The target is a DUF971 domain-containing protein from Myxococcia, and the sequence used here may cover just one domain. The binder was a nanobody, numbered sequentially along its chain rather than by an antibody scheme.

Target: MRKDEGQLPSKIEQRDARTLSIIWADGIESLIDVRALRLACGCANCVDEWSGDALLAPHSVPSDIAPVGIQSVGRYAIQIDWSDGHSTGIYPFERLRKLADDGLLEAQATKTDGLTNGAS

Starting nanobody: QVKLEESGGGLVQAGGSLRLSCAASERLSDDYAMAWFRQAPGAEREFVAVIRGRFNIIYYADSVKGRFTISRDNAKVTVYLQMNNLKREDTAVYFCAVTESNPRTPSPENFDYWGQGTQVTVSS

Modelled complex:
């Protein structure tokens, strides 16, 4: 079984104000909290490329953050325009699938922010 | 010239469901977008739903989220709109529109080809 075929989306939709749904080619559905996704932005403004430390303060992201535009980037990623004006984040599909599978894109209202293992 | 043929409109009771279809007359690029718009009497045409690009990126108007589902069959170049829990405010002529561009926002001016519309009427 080729590992890359299951990592491409077959559908991407905003299910409701807080939830982005990705159905992957292998049939798995990832339900992604949009605020968690904004907090997981990997661009140079949100993550220190030297240390891997988060530069984005969680309290700076509004509770009602929403995608206002989603565009494909080549055949391997999406770019999201956010309601806070941020648009520099590109999310490779392989990274999105791994984050979702690891439970890192769920709503975090009651969760402790601990070590991020996928921050490299 | 792309021709669009809509079907599936009709009269339905509030709370009911309808499924609209729109078929394009010819094959489109892998990045094409298909959308549904609607227009009530005396109102401006408004966006309902769009599905675009090779990864089927979907966006809905706030007024229909959770009740309407857009989907498409790329092999048949056909878009569908499943409308559930219909309300009187959903009464309108529904138009299918298509473009081979990938518009960031789904405004009517961003769509190249339009169907003639199908009437949806929701009664009490």

The site spanned the target's strands around I12, I70 and D81, along with nearby P9, R75 and F93. The nanobody reached it through its CDR2 and CDR3 loops. All structures and binding outcomes here were computed, not measured. Each candidate was compared with its parent, the best design up to that point.

## Candidate 1: I57->Y

The nanobody's I57, in CDR2, rested against the target's I12 and I70. With tyrosine there, predicted binding was far weaker, and no reliable bound structure emerged. A large, polar-tipped ring may have fitted poorly against these hydrophobic residues.

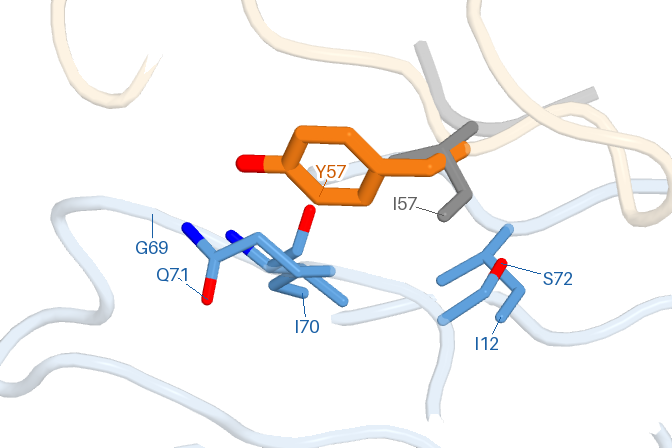
I57->Y near the target's I12 and I70, with the old side chain gray, the new one orange and target residues blue. Here and below, any dashes link polar atoms that lie close in one sampled model; the description keeps to bonds found in a majority of the models.

## Candidate 2: I58->Q

Next along CDR2, I58 touched the target's K11 and E13 and paired its backbone with I12. Glutamine was computed to be highly unfavorable, leaving the binding mode uncertain. Isoleucine favors an extended strand shape, which may have supported that pairing.

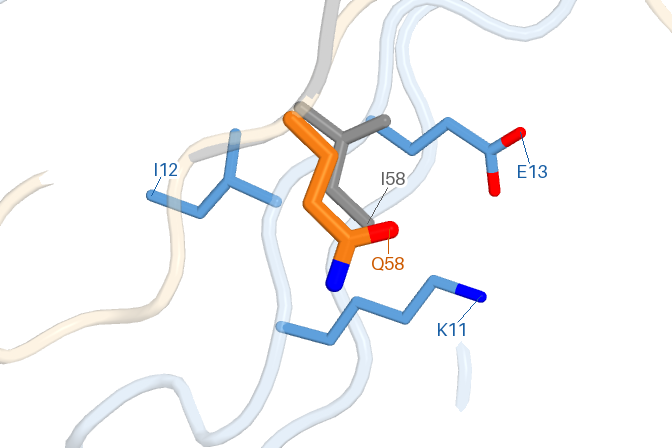
I58->Q beside the target's K11, I12 and E13.

## Candidate 3: I57->L

This mutation moved a branch within the side chain that met the target's I12 and I70. It was predicted to diminish binding sharply, again without a dependable pose. Since leucine and isoleucine are equally large, shape probably mattered. The starting design remained the parent.

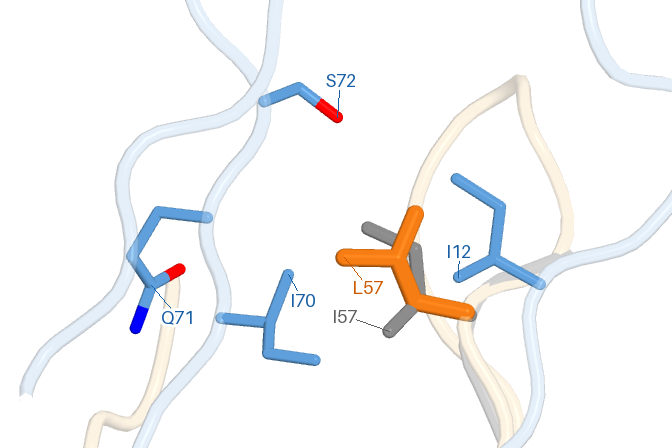
I57->L near the target's I12, I70, Q71 and S72.

## Candidate 4: N56->R

In CDR2, N56 lay against the target's K11, hydrogen-bonded to the S10 backbone and paired its own backbone with I12. Predicted binding was stronger with arginine, and this became the parent.

R56 kept the K11 and I12 contacts but not the S10 bond. Elsewhere, the nanobody's F55 gained a backbone bond with I12 and its I57 reached Q71 and S72, while R52 lost its bond to the target's I70. The benefit may have come from the loop settling differently.

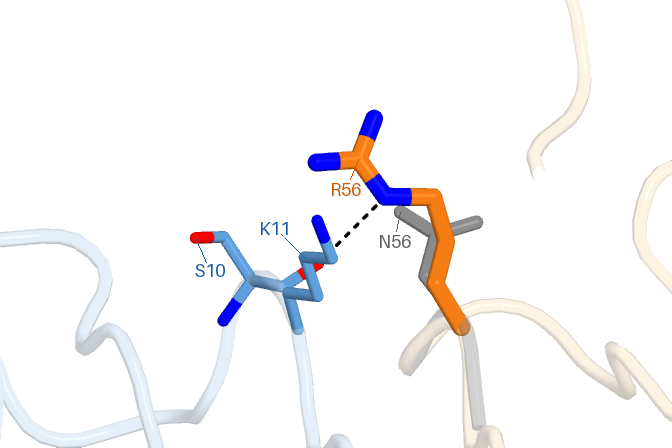
N56->R beside the target's S10 and K11.

## Candidate 5: G53->S

G53, also in CDR2, had no lasting contact with the target. Serine was predicted to boost binding and was carried forward.

S53 made no consistent contact either. N102 in CDR3 gained a hydrogen bond to the target's S72 backbone, while the nanobody's I57 lost touch with Q71 and S72. The effect was presumably indirect, perhaps because serine restricted a flexible loop.

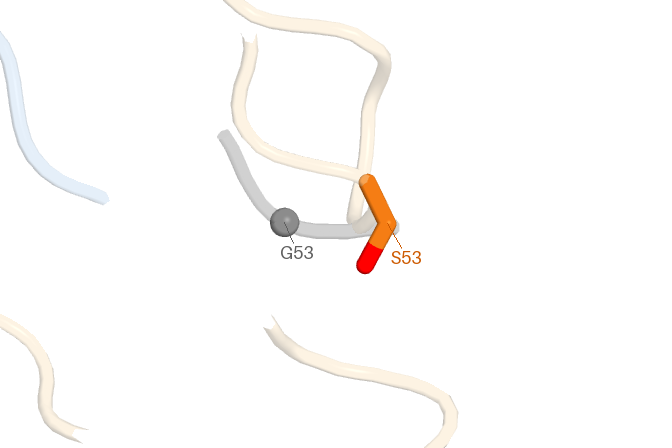
G53->S, with no target residue close enough to be drawn.

## Candidate 6: R54->L/R56->Q

Both CDR2 arginines sat near positive charges on the target: R54 by R75, and R56 against K11. Replacing them was computed to be favorable, giving a new parent.

L54 only grazed S72, G74 and R75, while Q56 preserved the K11 contact and the backbone pairing with I12. Relief of charge repulsion was the likely reason, although neither mutation could be credited alone.

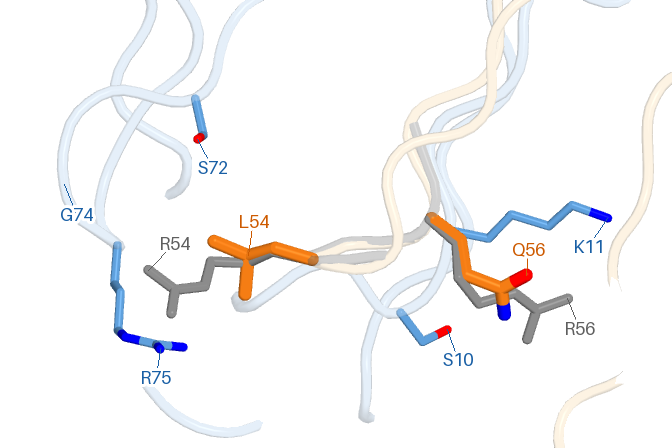
R54->L/R56->Q near the target's K11, S72, G74 and R75.

## Candidate 7: L54->Y/I58->V

The parent's L54 brushed the target around R75, while I58 touched E13 and paired its backbone with I12 and Q14. With both changed, predicted binding was much weaker.

Y54 leaned on R75, and V58 kept the old contacts. The nanobody's Y59 gained a bond to the I70 backbone, but its F55 lost contact with S72. The new ring may have disturbed its neighbor, though this pair could not settle the cause.

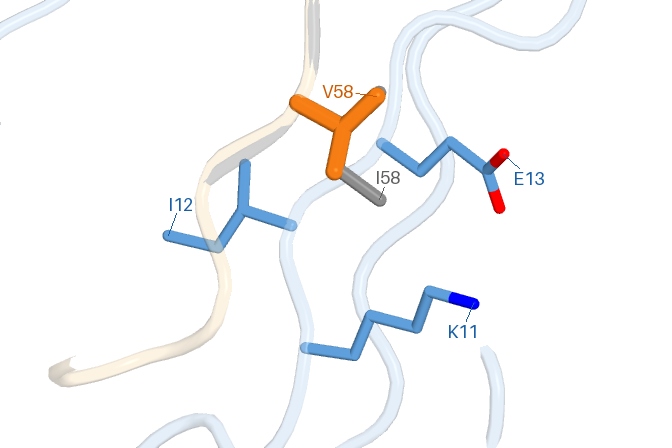
I58->V beside the target's K11, I12 and E13.

## Candidate 8: L54->V/I57->L

These mutations changed the light contact near the target's R75 and the hydrophobic contact with I12 and I70. Together they were predicted to diminish binding.

V54 only skimmed R75. L57 retained I12 and I70 and added Q71, and the nanobody's F55 now touched I12. The contacts did not explain the decline, but it agreed with leucine's earlier showing at position 57.

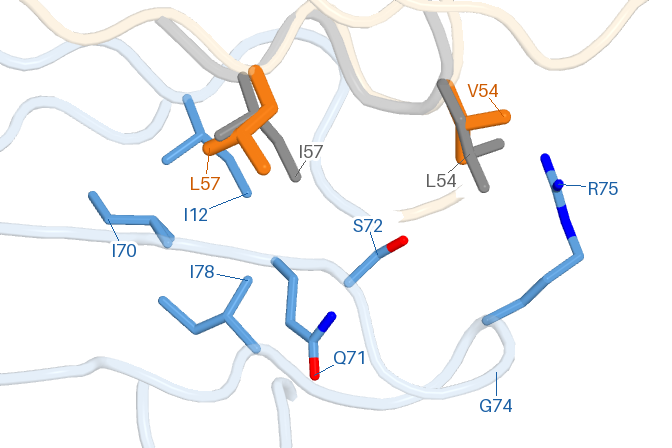
L54->V/I57->L near the target's I12, I70, Q71 and R75.

## Candidate 9: F55->W/Y59->L

In CDR2, F55 nestled among the target's P9, S72, R75 and F93, and Y59 lay across Q14, G69 and I70. Predicted binding was essentially unchanged by the pair, so the parent stayed.

W55 traded S72 for L8 and kept its other contacts, while L59 met the same residues as tyrosine. Both substitutions may have been tolerated, or their effects may have canceled.

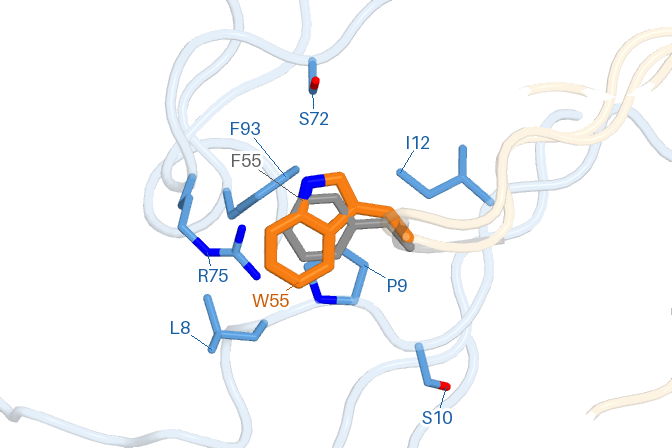
F55->W among the target's L8, P9, S72, R75 and F93.

## Candidate 10: F55->I

Here the ring that met the target's P9, S72, R75 and F93 gave way to a smaller, branched side chain. The change was computed to be strongly unfavorable.

I55 touched P9, I12 and F93 but lost S72, R75 and the backbone bond with I12. A new backbone bond from the nanobody's Q56 to S10 did not compensate. This patch seemed to need a broad aromatic face, which can lie against both proline and arginine.

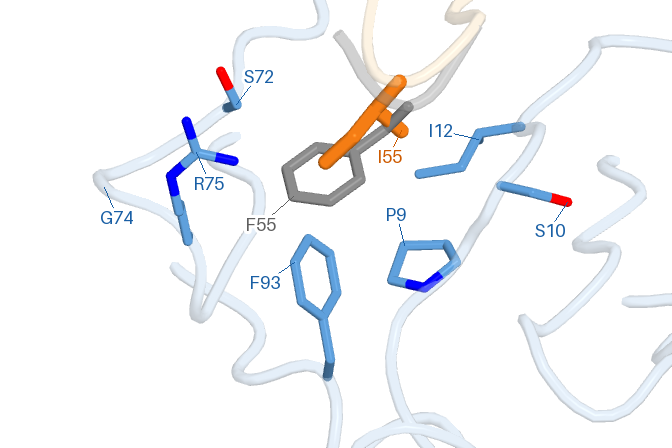
F55->I among the target's P9, I12, S72, R75 and F93.

## Candidate 11: L54->M/Y59->T

L54 sat lightly by the target's R75, and Y59 covered Q14, G69 and I70. Predicted binding was weaker with methionine and threonine in their places.

M54 rested on R75, while T59 no longer reached G69. Contacts formed around CDR2, but CDR3 lost its hydrogen bonds to the S72 and S87 backbones and the T105 contact with the target's D81. The nanobody may have shifted at CDR3's expense, through either mutation or both.

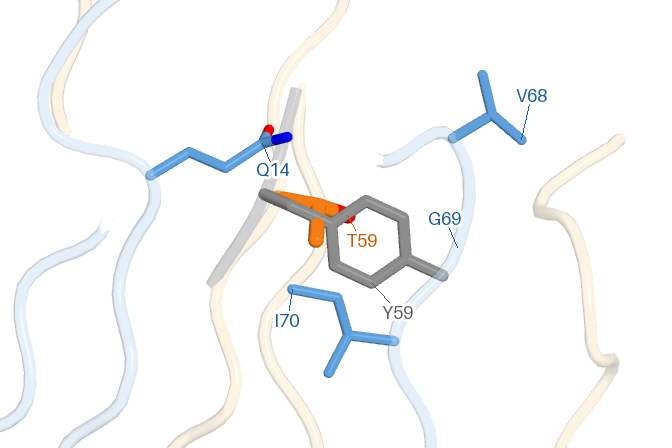
Y59->T near the target's Q14, G69 and I70.

## Candidate 12: I58->V

This mutation trimmed one carbon from the residue that touched the target's E13 and paired with I12 and Q14. On its own, it was predicted to diminish binding.

V58 retained all those contacts, so they offered no explanation, although it may have covered less surface. The drop was milder than in candidate 7, suggesting that L54->Y had added to that loss.

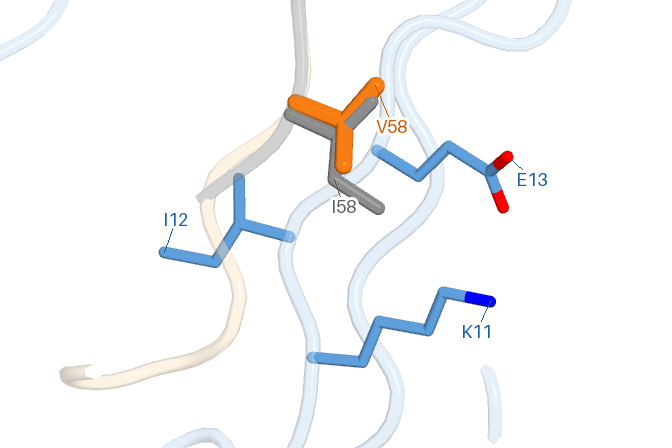
I58->V next to the target's K11, I12 and E13.

## Candidate 13: R104->F

In CDR3, R104 formed a salt bridge with the target's D81, hydrogen-bonded to Q79 and the S87 backbone, and rested against Q71. Phenylalanine was computed to be unfavorable.

F104 touched all of these and I80, but made none of the polar bonds, and the neighboring T105 lost contact with D81. Covering an acidic, polar patch with a hydrophobic ring was probably a poor exchange for pairing with it.

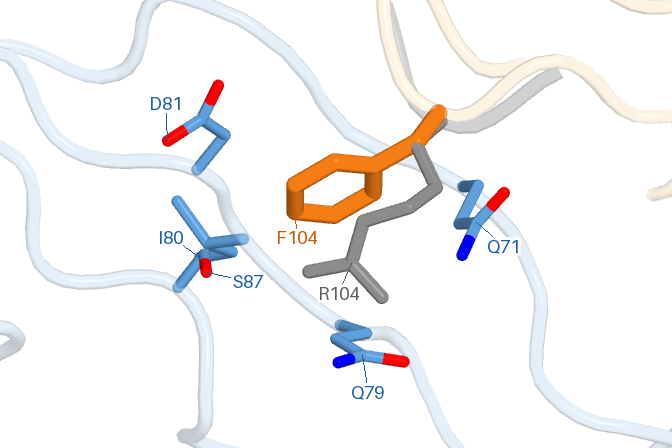
R104->F among the target's Q71, Q79, I80, D81 and S87.

## Candidate 14: I58->F

I58, lying against the target's E13 and paired with I12 and Q14, was replaced by an aromatic residue. Predicted binding came out weaker.

F58 kept those contacts and added K11. Hydrogen bonds appeared elsewhere with the target's S10, I70 and Q71, while the framework residue Y60 stopped leaning on Q14. With glutamine, valine and phenylalanine all faring worse, isoleucine's combination of size and branching seemed to suit this position.

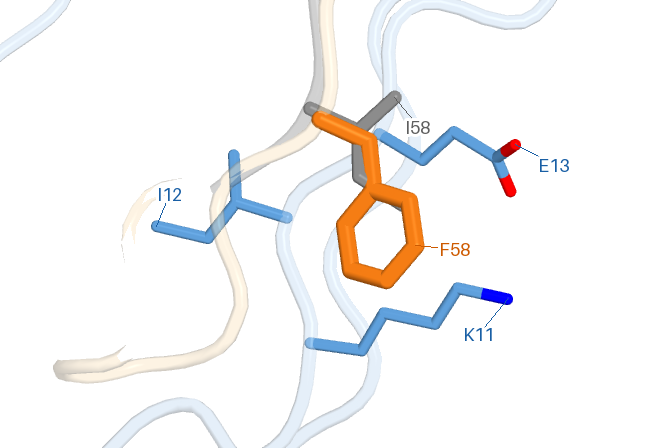
I58->F beside the target's K11, I12 and E13.

## Candidate 15: N102->G

N102 in CDR3 hydrogen-bonded to the target's S72 backbone. Removing its side chain was predicted to diminish binding.

G102 had no stable contact. Further along the loop, R104 lost its bond to the target's S87 and T105 no longer touched D81. Glycine may have loosened CDR3 as a whole.

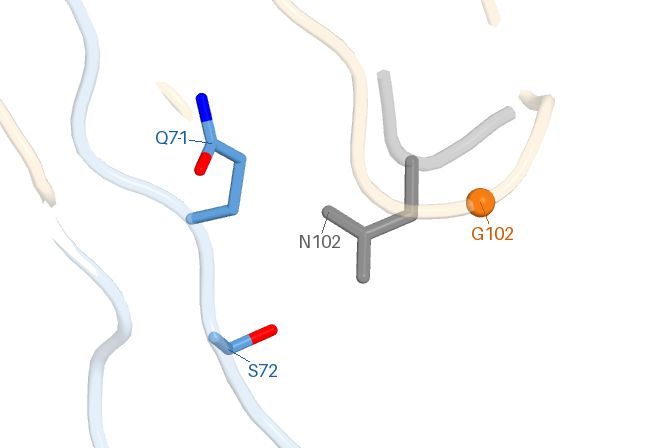
N102->G near the target's Q71 and S72.

## Candidate 16: F55->G/Q56->N

F55 filled the target's patch of P9, S72, R75 and F93, Q56 lay against K11, and both made backbone bonds with I12. Predicted binding was far weaker after the double change, and the complex could not be modeled reliably. Losing the ring was the likelier cause, since the starting design had accommodated asparagine at 56, but the mutations were not separated.

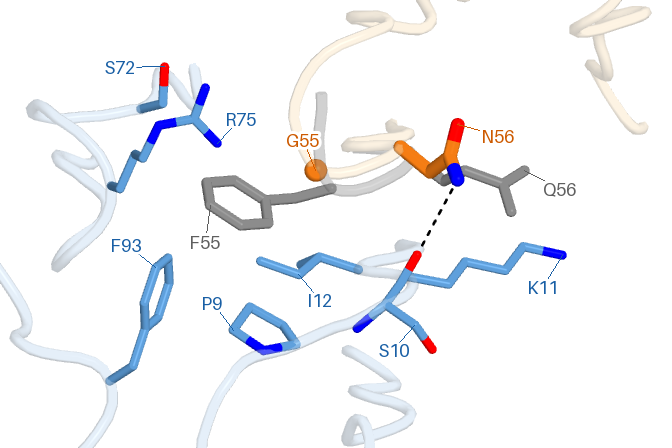
F55->G/Q56->N near the target's P9, K11, I12, R75 and F93.

## Candidate 17: N102->S

This mutation shortened the side chain that bonded to the target's S72 backbone. It was computed to be about neutral, and the parent was retained.

S102 lost that bond and only brushed Q71. The bond therefore seemed dispensable, and glycine's cost more likely reflected loop flexibility.

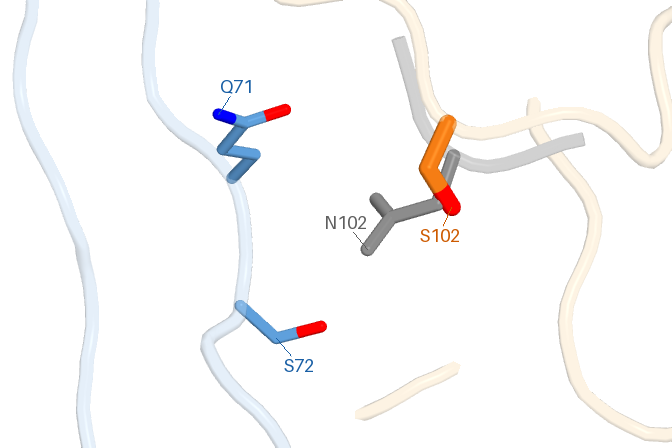
N102->S near the target's Q71 and S72.

## The final design

Candidate 6 was the best overall, carrying G53->S/R54->L/N56->Q relative to the start. Its predicted binding was far stronger than the starting nanobody's, and its interface was modeled with confidence.

Final nanobody: QVKLEESGGGLVQAGGSLRLSCAASERLSDDYAMAWFRQAPGAEREFVAVIRSLFQIIYYADSVKGRFTISRDNAKVTVYLQMNNLKREDTAVYFCAVTESNPRTPSPENFDYWGQGTQVTVSS

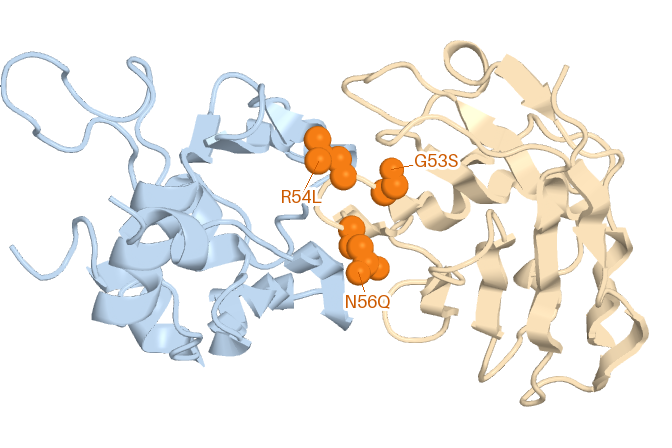
The final complex, with the target pale blue, the nanobody pale orange and side chains that differ from the start as orange spheres.

## What this target wants

The predictions favor a CDR2 that pairs its backbone with the target's strand at I12 and Q14. On the binder, they favor an aromatic ring at 55 against P9, R75 and F93, and isoleucine at both 57, facing I12 and I70, and 58, beside E13. Tyrosine at 59 covers Q14, G69 and I70, and leucine may also serve. In CDR3, they favor arginine at 104 to pair with the target's D81 and Q79, and asparagine or serine at 102.

Near the target's R75 and K11, the predictions favor the uncharged pair L54 and Q56 over arginines, supported by serine at 53. They argue against shrinking the ring at 55, making even conservative swaps at 57 or 58, putting glycine at 102, or trading the salt bridge at 104 for hydrophobic bulk.